Client: Which surface of the target does this minibinder cover?

Consultant: A mostly helical face of the Cthe-2314-like HEPN domain-containing protein from the Parcubacteria group, where a nonpolar strip runs beside several basic side chains. All structures and binding effects here are computed, and none has been tested experimentally.

Client: The target sequence is MQKKLNNKTLTPKQLESKIWKRLKRIDKLNFLESYAVFMGKVQIIEMALKNILINKYKYEEDRIEKWTLDGLIRELKRLKLRGDFTSLLEELKDYRNYIAHDLLADYALMKKLFGTKADRLSWKRLRQGLFIVEKTIQVHDFLMENTNAKT

The starting binder is MNIIRKANELFDKIEDVLRKFREILEEYEKRYGESSEEVKEKYVKYALDFLMFFTKKLSSASSIEELLEFLEKILERLREDYEEFKEFVEERER

Predicted starting complex, target first:
Amino acid sequence: MQKKLNNKTLTPKQLESKIWKRLKRIDKLNFLESYAVFMGKVQIIEMALKNILINKYKYEEDRIEKWTLDGLIRELKRLKLRGDFTSLLEELKDYRNYIAHDLLADYALMKKLFGTKADRLSWKRLRQGLFIVEKTIQVHDFLMENTNAKT
Amino acid sequence: MNIIRKANELFDKIEDVLRKFREILEEYEKRYGESSEEVKEKYVKYALDFLMFFTKKLSSASSIEELLEFLEKILERLREDYEEFKEFVEERER
Repeated sequence: MQKKLNNKTLTPKQLESKIWKRLKRIDKLNFLESYAVFMGKVQIIEMALKNILINKYKYEEDRIEKWTLDGLIRELKRLKLRGDFTSLLEELKDYRNYIAHDLLADYALMKKLFGTKADRLSWKRLRQGLFIVEKTIQVHDFLMENTNAKT
Repeated sequence: MNIIRKANELFDKIEDVLRKFREILEEYEKRYGESSEEVKEKYVKYALDFLMFFTKKLSSASSIEELLEFLEKILERLREDYEEFKEFVEERER
């Protein structure tokens, strides 16, 4: 049985299955709890990106300490980090911007006006975000495990 | 990478406690066949408190080490809240 050993050869189907398995663990959480999970995982990604800048590109920690997700992605694109990963980060950024700033207020207003229809639409957006942030974590971990530290 | 993986592992534990929290509510509602307004209101209060504490703490982290510290504090607080909610529900069953 070679399931552990195939991290370095993870196929798109294996990646998707791993993402769905992890999302299954939280499928019973309420909307507010799921919102918090999304926001927390975005924070983990932000710190992972800072870690890349510090360790791979030798940035000073205090220089980038206050950078936002937007700024981190722009700099990694300028440094020509893999386009497939930075494209995924751009998608995550779009979900983070909507979810952080608009989704909760929209949910409260739409719930008052439309009831269960608003629930379905707001959940769809949040679940899409949860998928994207989990995918981002898994892709990041795969890339870091398959890239030797190079100076 | 060990530090980021450790943050993910702590987050998994937080998710596990949140799931257990939800399971208490689901088991109560299944057993008694109705929604207790008191139990629902208590659950919602804990969920709101978690959201506010969680987002405030995580947004204030300036390093991965602080993130780990805050995740540990969040997990500890959530475990305490879980035990309080569990006790609250058990008292209503008596």

What does D16R do? Binder Asp16 forms a salt bridge with target Arg25.

Consultant: It gives a predicted loss, and the model cannot place the binder reliably. Putting a positive charge beside Arg25 probably turns attraction into repulsion.

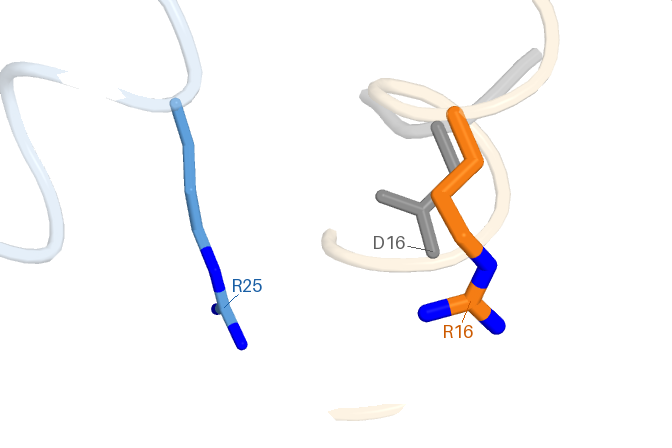
D16R beside target Arg25, with the old side chain gray, the new one orange and target residues blue. The close-ups each come from a single predicted structure, whose polar contacts are dashed; a bond that most other predictions lack is treated as absent in the text.

Client: And L18T? Binder Leu18, in helix 1, rests against target Leu29 and Glu33.

Consultant: Predicted affinity is far lower, with no dependable bound arrangement. Threonine is shorter, more polar and less suited to a helix, so it may cost both packing and stability.

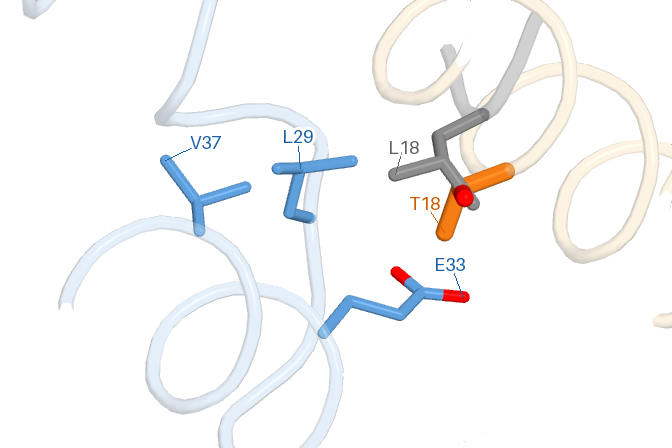
L18T with target Leu29, Glu33 and Val37.

Client: F11M changes a helix 1 ring lying on target Val37, Gly40, Lys41 and Ile44. What happens?

Consultant: This mutant is a better predicted binder and becomes the current lead. Met11 keeps those contacts except Gly40, and binder Ala7 now reaches Ile44. A flexible side chain may let the helix settle more comfortably.

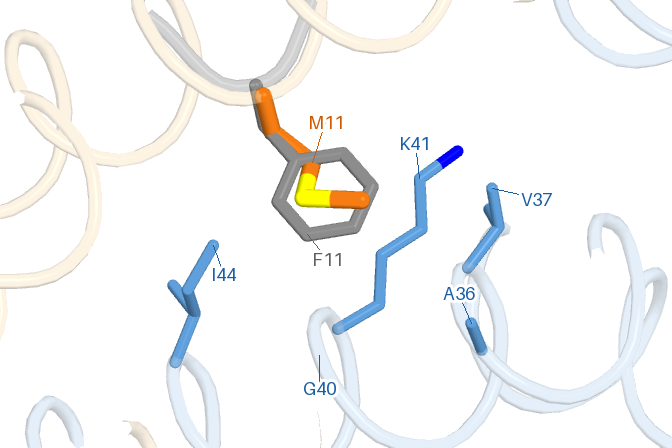
F11M with target Val37, Gly40, Lys41 and Ile44.

Client: What about D12E+S62R? Binder Asp12 pairs with target Arg22 and Arg25, while Ser62, in a binder loop, hydrogen-bonds to target Glu65.

Consultant: Predicted affinity is about the same, so neither is kept. Glu12 retains both salt bridges but loses a backbone hydrogen bond with Arg25, and binder Glu15 loses its bridge to that arginine. Arg62 touches Glu65 without forming a salt bridge.

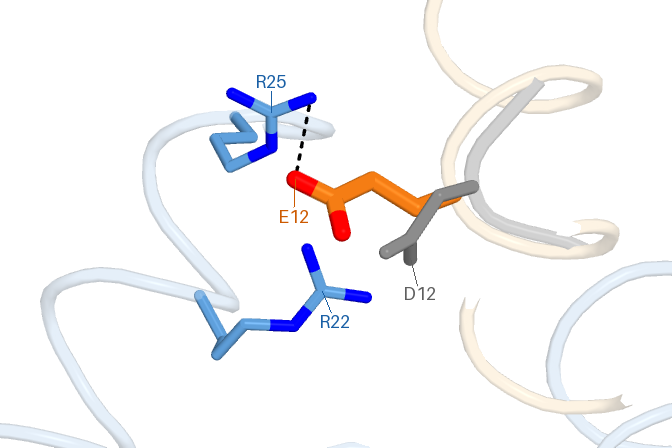
D12E with target Arg22 and Arg25.

Client: And A47F+F54L, in helix 2? Binder Ala47 touches target Leu32 and Glu33, and Phe54 covers target Ala36 and Gly40.

Consultant: The modelled interaction hardly changes, and the current lead stays. Phe47 has the same partners as alanine, while Leu54 loses Gly40. The substitutions could be individually neutral or could offset each other.

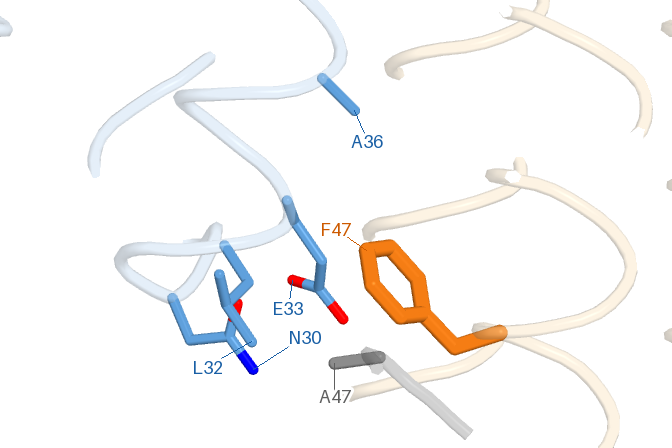
A47F with target Asn30, Leu32, Glu33 and Ala36.

Client: Binder Asp49, also in helix 2, has no lasting contact with the target. How does D49K fare?

Consultant: It is predicted to be neutral and is set aside. Lys49 finds no steady partner either, which probably explains why reversing the charge is tolerated.

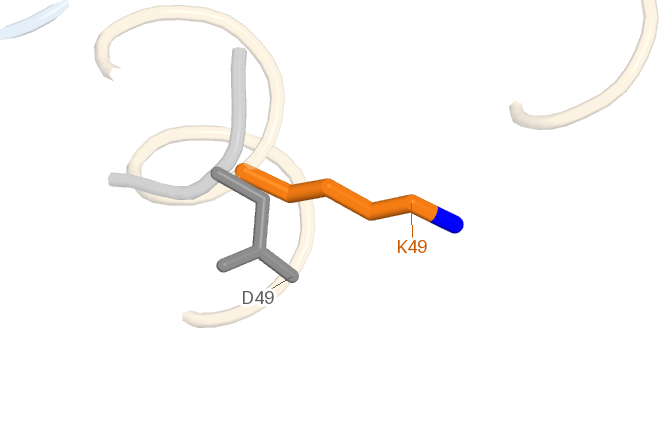
D49K, with no target residue near enough to draw.

Client: What of E15N? Binder Glu15 bridges target Arg25 and Lys41 and lies against Ile26 and Val37.

Consultant: That brings a large predicted loss. Asn15 keeps only Ile26. The shorter, neutral side chain gives up both salt bridges, and new hydrogen bonds from binder Asn8 to target Lys41 and Glu134 apparently cannot compensate.

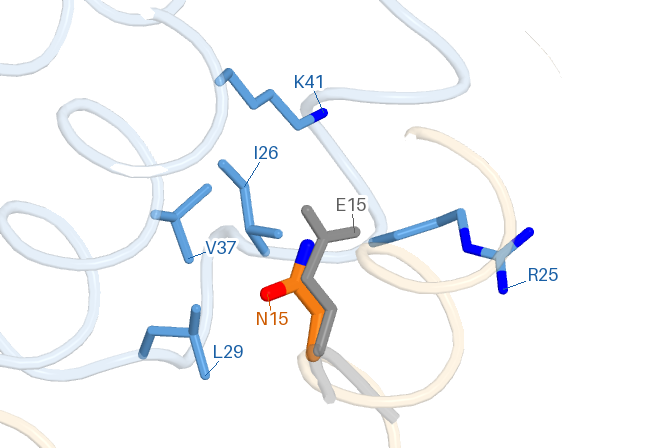
E15N with target Arg25, Ile26, Val37 and Lys41.

Client: And Y43F+L67V? Binder Tyr43 touches target Asn30 and hydrogen-bonds to Glu33. Leu67, in helix 3, meets target Ile44 and Met47.

Consultant: By the model, this mutant is much less likely to bind, and its placement is uncertain. Phenylalanine lacks the hydrogen-bonding hydroxyl, and valine has less reach than leucine. Either or both could be responsible.

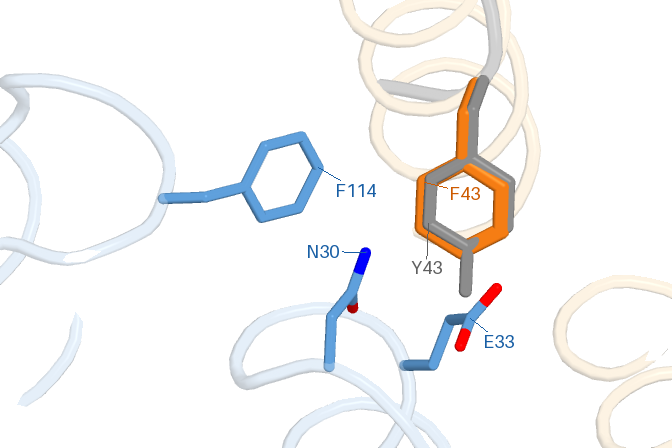
Y43F with target Asn30, Glu33 and Phe114.

Client: Binder Glu65, in helix 3, sits near the like charge of target Glu61. What does E65Q do?

Consultant: Predicted binding stays level, so the current lead still carries only F11M. Gln65 removes the repulsion but makes no stable contact, suggesting that the repulsion matters little.

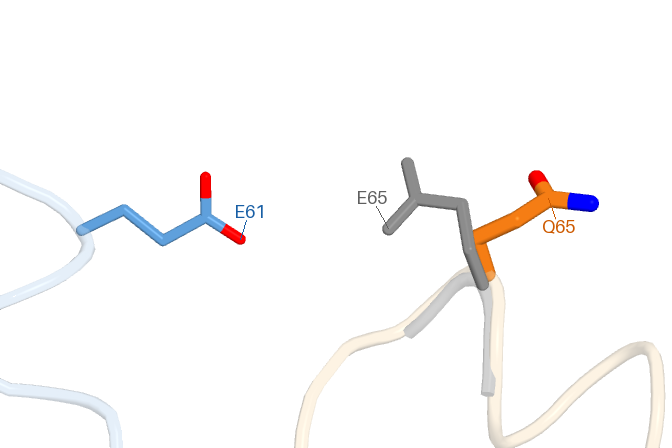
E65Q with target Glu61.

Client: How about D12E+S62D? Again, binder Asp12 holds target Arg22 and Arg25, and binder Ser62 bonds to target Glu65.

Consultant: The modelled interaction gets weaker. Glu12 now pairs only with Arg22. Asp62 gains a salt bridge to target Lys66 but sits beside the negative Glu65. Both that repulsion and the lost Arg25 link may contribute.

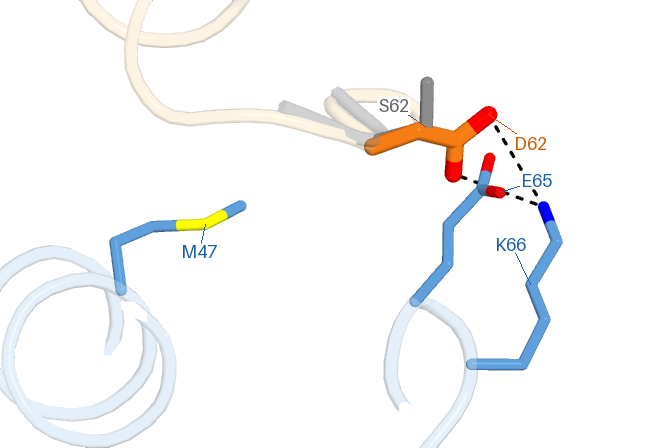
S62D with target Met47, Glu65 and Lys66.

Client: And L51I+F54H? Binder Leu51 lies on target Tyr35 and Ala36, and binder Phe54 on Ala36 and Gly40.

Consultant: It is a poorer predicted binder. Ile51 shifts to target Leu32 and Glu33, while His54 hydrogen-bonds to the Ala36 backbone and loses Gly40. This patch may prefer the original nonpolar cover, though the two effects cannot be separated.

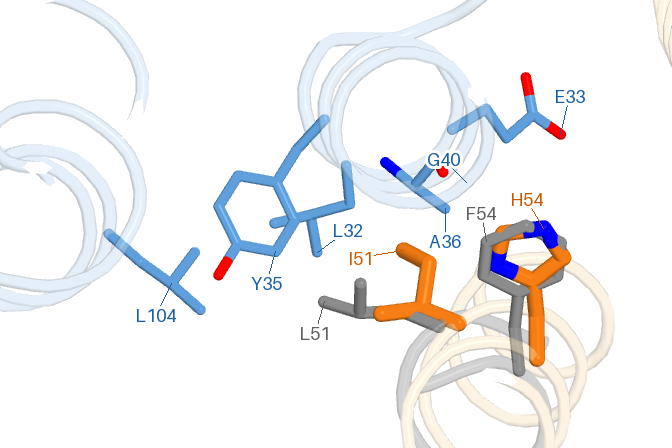
L51I+F54H with target Leu32, Glu33, Tyr35, Ala36 and Gly40.

Client: What about N8L+S62K? Binder Asn8, in helix 1, only grazes target Ile44, Ile137 and Asp141, and Ser62 has its hydrogen bond to target Glu65.

Consultant: Predicted affinity is higher, and both substitutions join F11M in the current lead. Leu8 nestles against Ile44 and Ile137, while Lys62 just brushes target Met47 and Glu65. The added nonpolar packing is a plausible cause, but neither substitution appears alone.

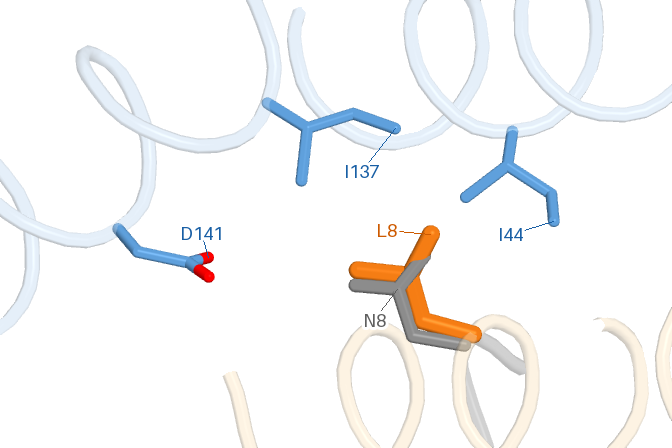
N8L with target Ile44, Ile137 and Asp141.

Client: Binder Leu58, in helix 2, now makes only faint contact with target Gly40 and Gln43. How does L58Y fare?

Consultant: The modelled interaction gets far weaker. Tyr58 presses on both residues and hydrogen-bonds to the Gly40 backbone, so the contacts do not explain the result. The ring may be too bulky here.

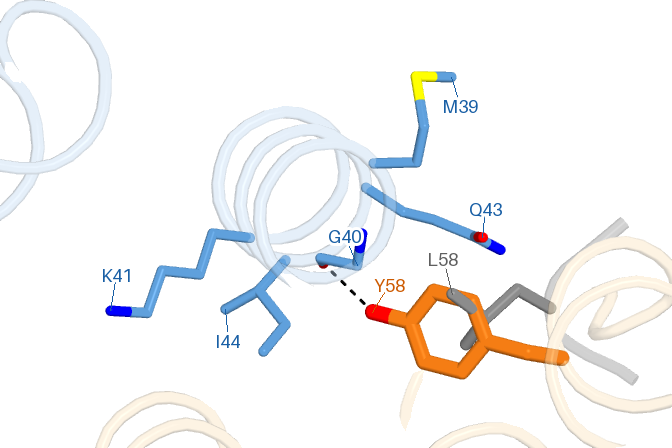
L58Y with target Gly40, Gln43 and their neighbors.

Client: And L8V, where binder Leu8 touches target Ile44 and Ile137?

Consultant: There is no clear predicted change, and Leu8 stays. Val8 keeps only Ile137, while binder Ile4 picks up target His140. A smaller nonpolar residue seems adequate.

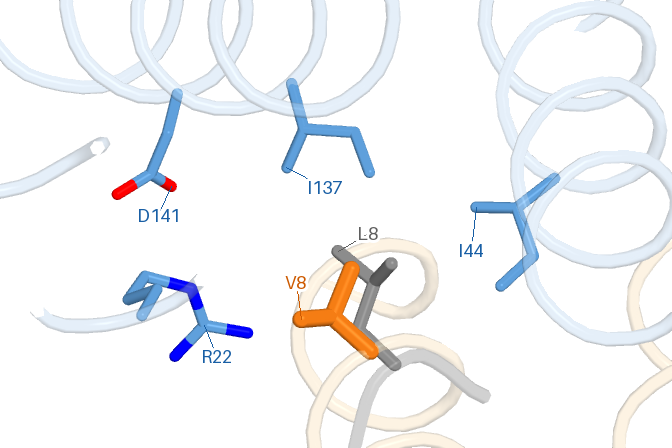
L8V with target Arg22, Ile44, Ile137 and Asp141.

Client: What does Y43W do? In the current lead, Tyr43 of helix 2 only skims target Asn30 and Glu33.

Consultant: It gives a predicted gain and is kept. Trp43 lies against both residues and hydrogen-bonds to Glu33, and binder Ala47 regains target Leu32. The larger ring probably adds packing while still offering a hydrogen-bond donor.

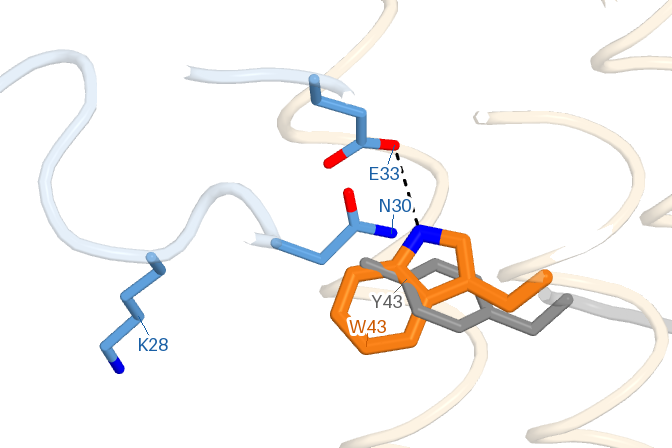
Y43W with target Lys28, Asn30 and Glu33.

Client: Which design is best overall?

Consultant: The one carrying N8L+F11M+Y43W+S62K, a far better predicted binder than the start, with a confidently modelled interface. Its sequence is MNIIRKALELMDKIEDVLRKFREILEEYEKRYGESSEEVKEKWVKYALDFLMFFTKKLSSAKSIEELLEFLEKILERLREDYEEFKEFVEERER

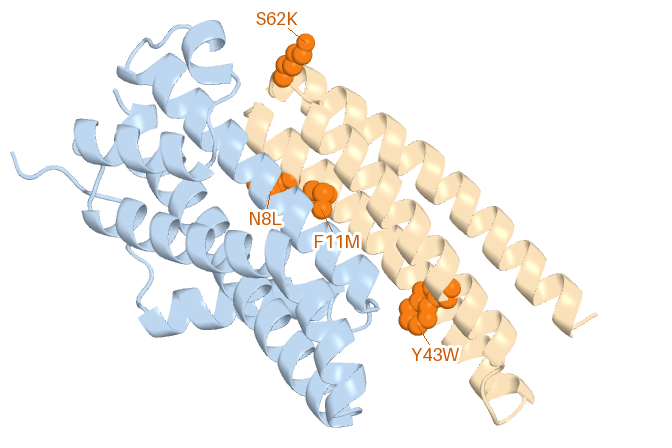
The final complex, with the target pale blue, the binder pale orange and side chains that differ from the start as orange spheres.

Client: So what does this target want from a binder?

Consultant: The predictions favor acidic residues on helix 1: Asp12, Glu15 and Asp16, facing the target's cluster of Arg22, Arg25 and Lys41. Beside them they favor nonpolar side chains, with Leu18 on target Leu29, flexible Met11 on target Val37 and Ile44, and leucine or valine at position 8 against target Ile137.

On helix 2, they favor Trp43, a large ring that can donate a hydrogen bond to target Glu33. Binder Leu51, Phe54 and Leu67 cover more of the nonpolar strip, although the evidence for them comes from paired substitutions. Binder positions 49 and 65 appear tolerant.

The predictions argue against removing the charge at binder position 15, reversing it at 16, or placing a small polar residue at 18 or tyrosine at 58. Less certainly, they also disfavor an acid at 62, next to target Glu65.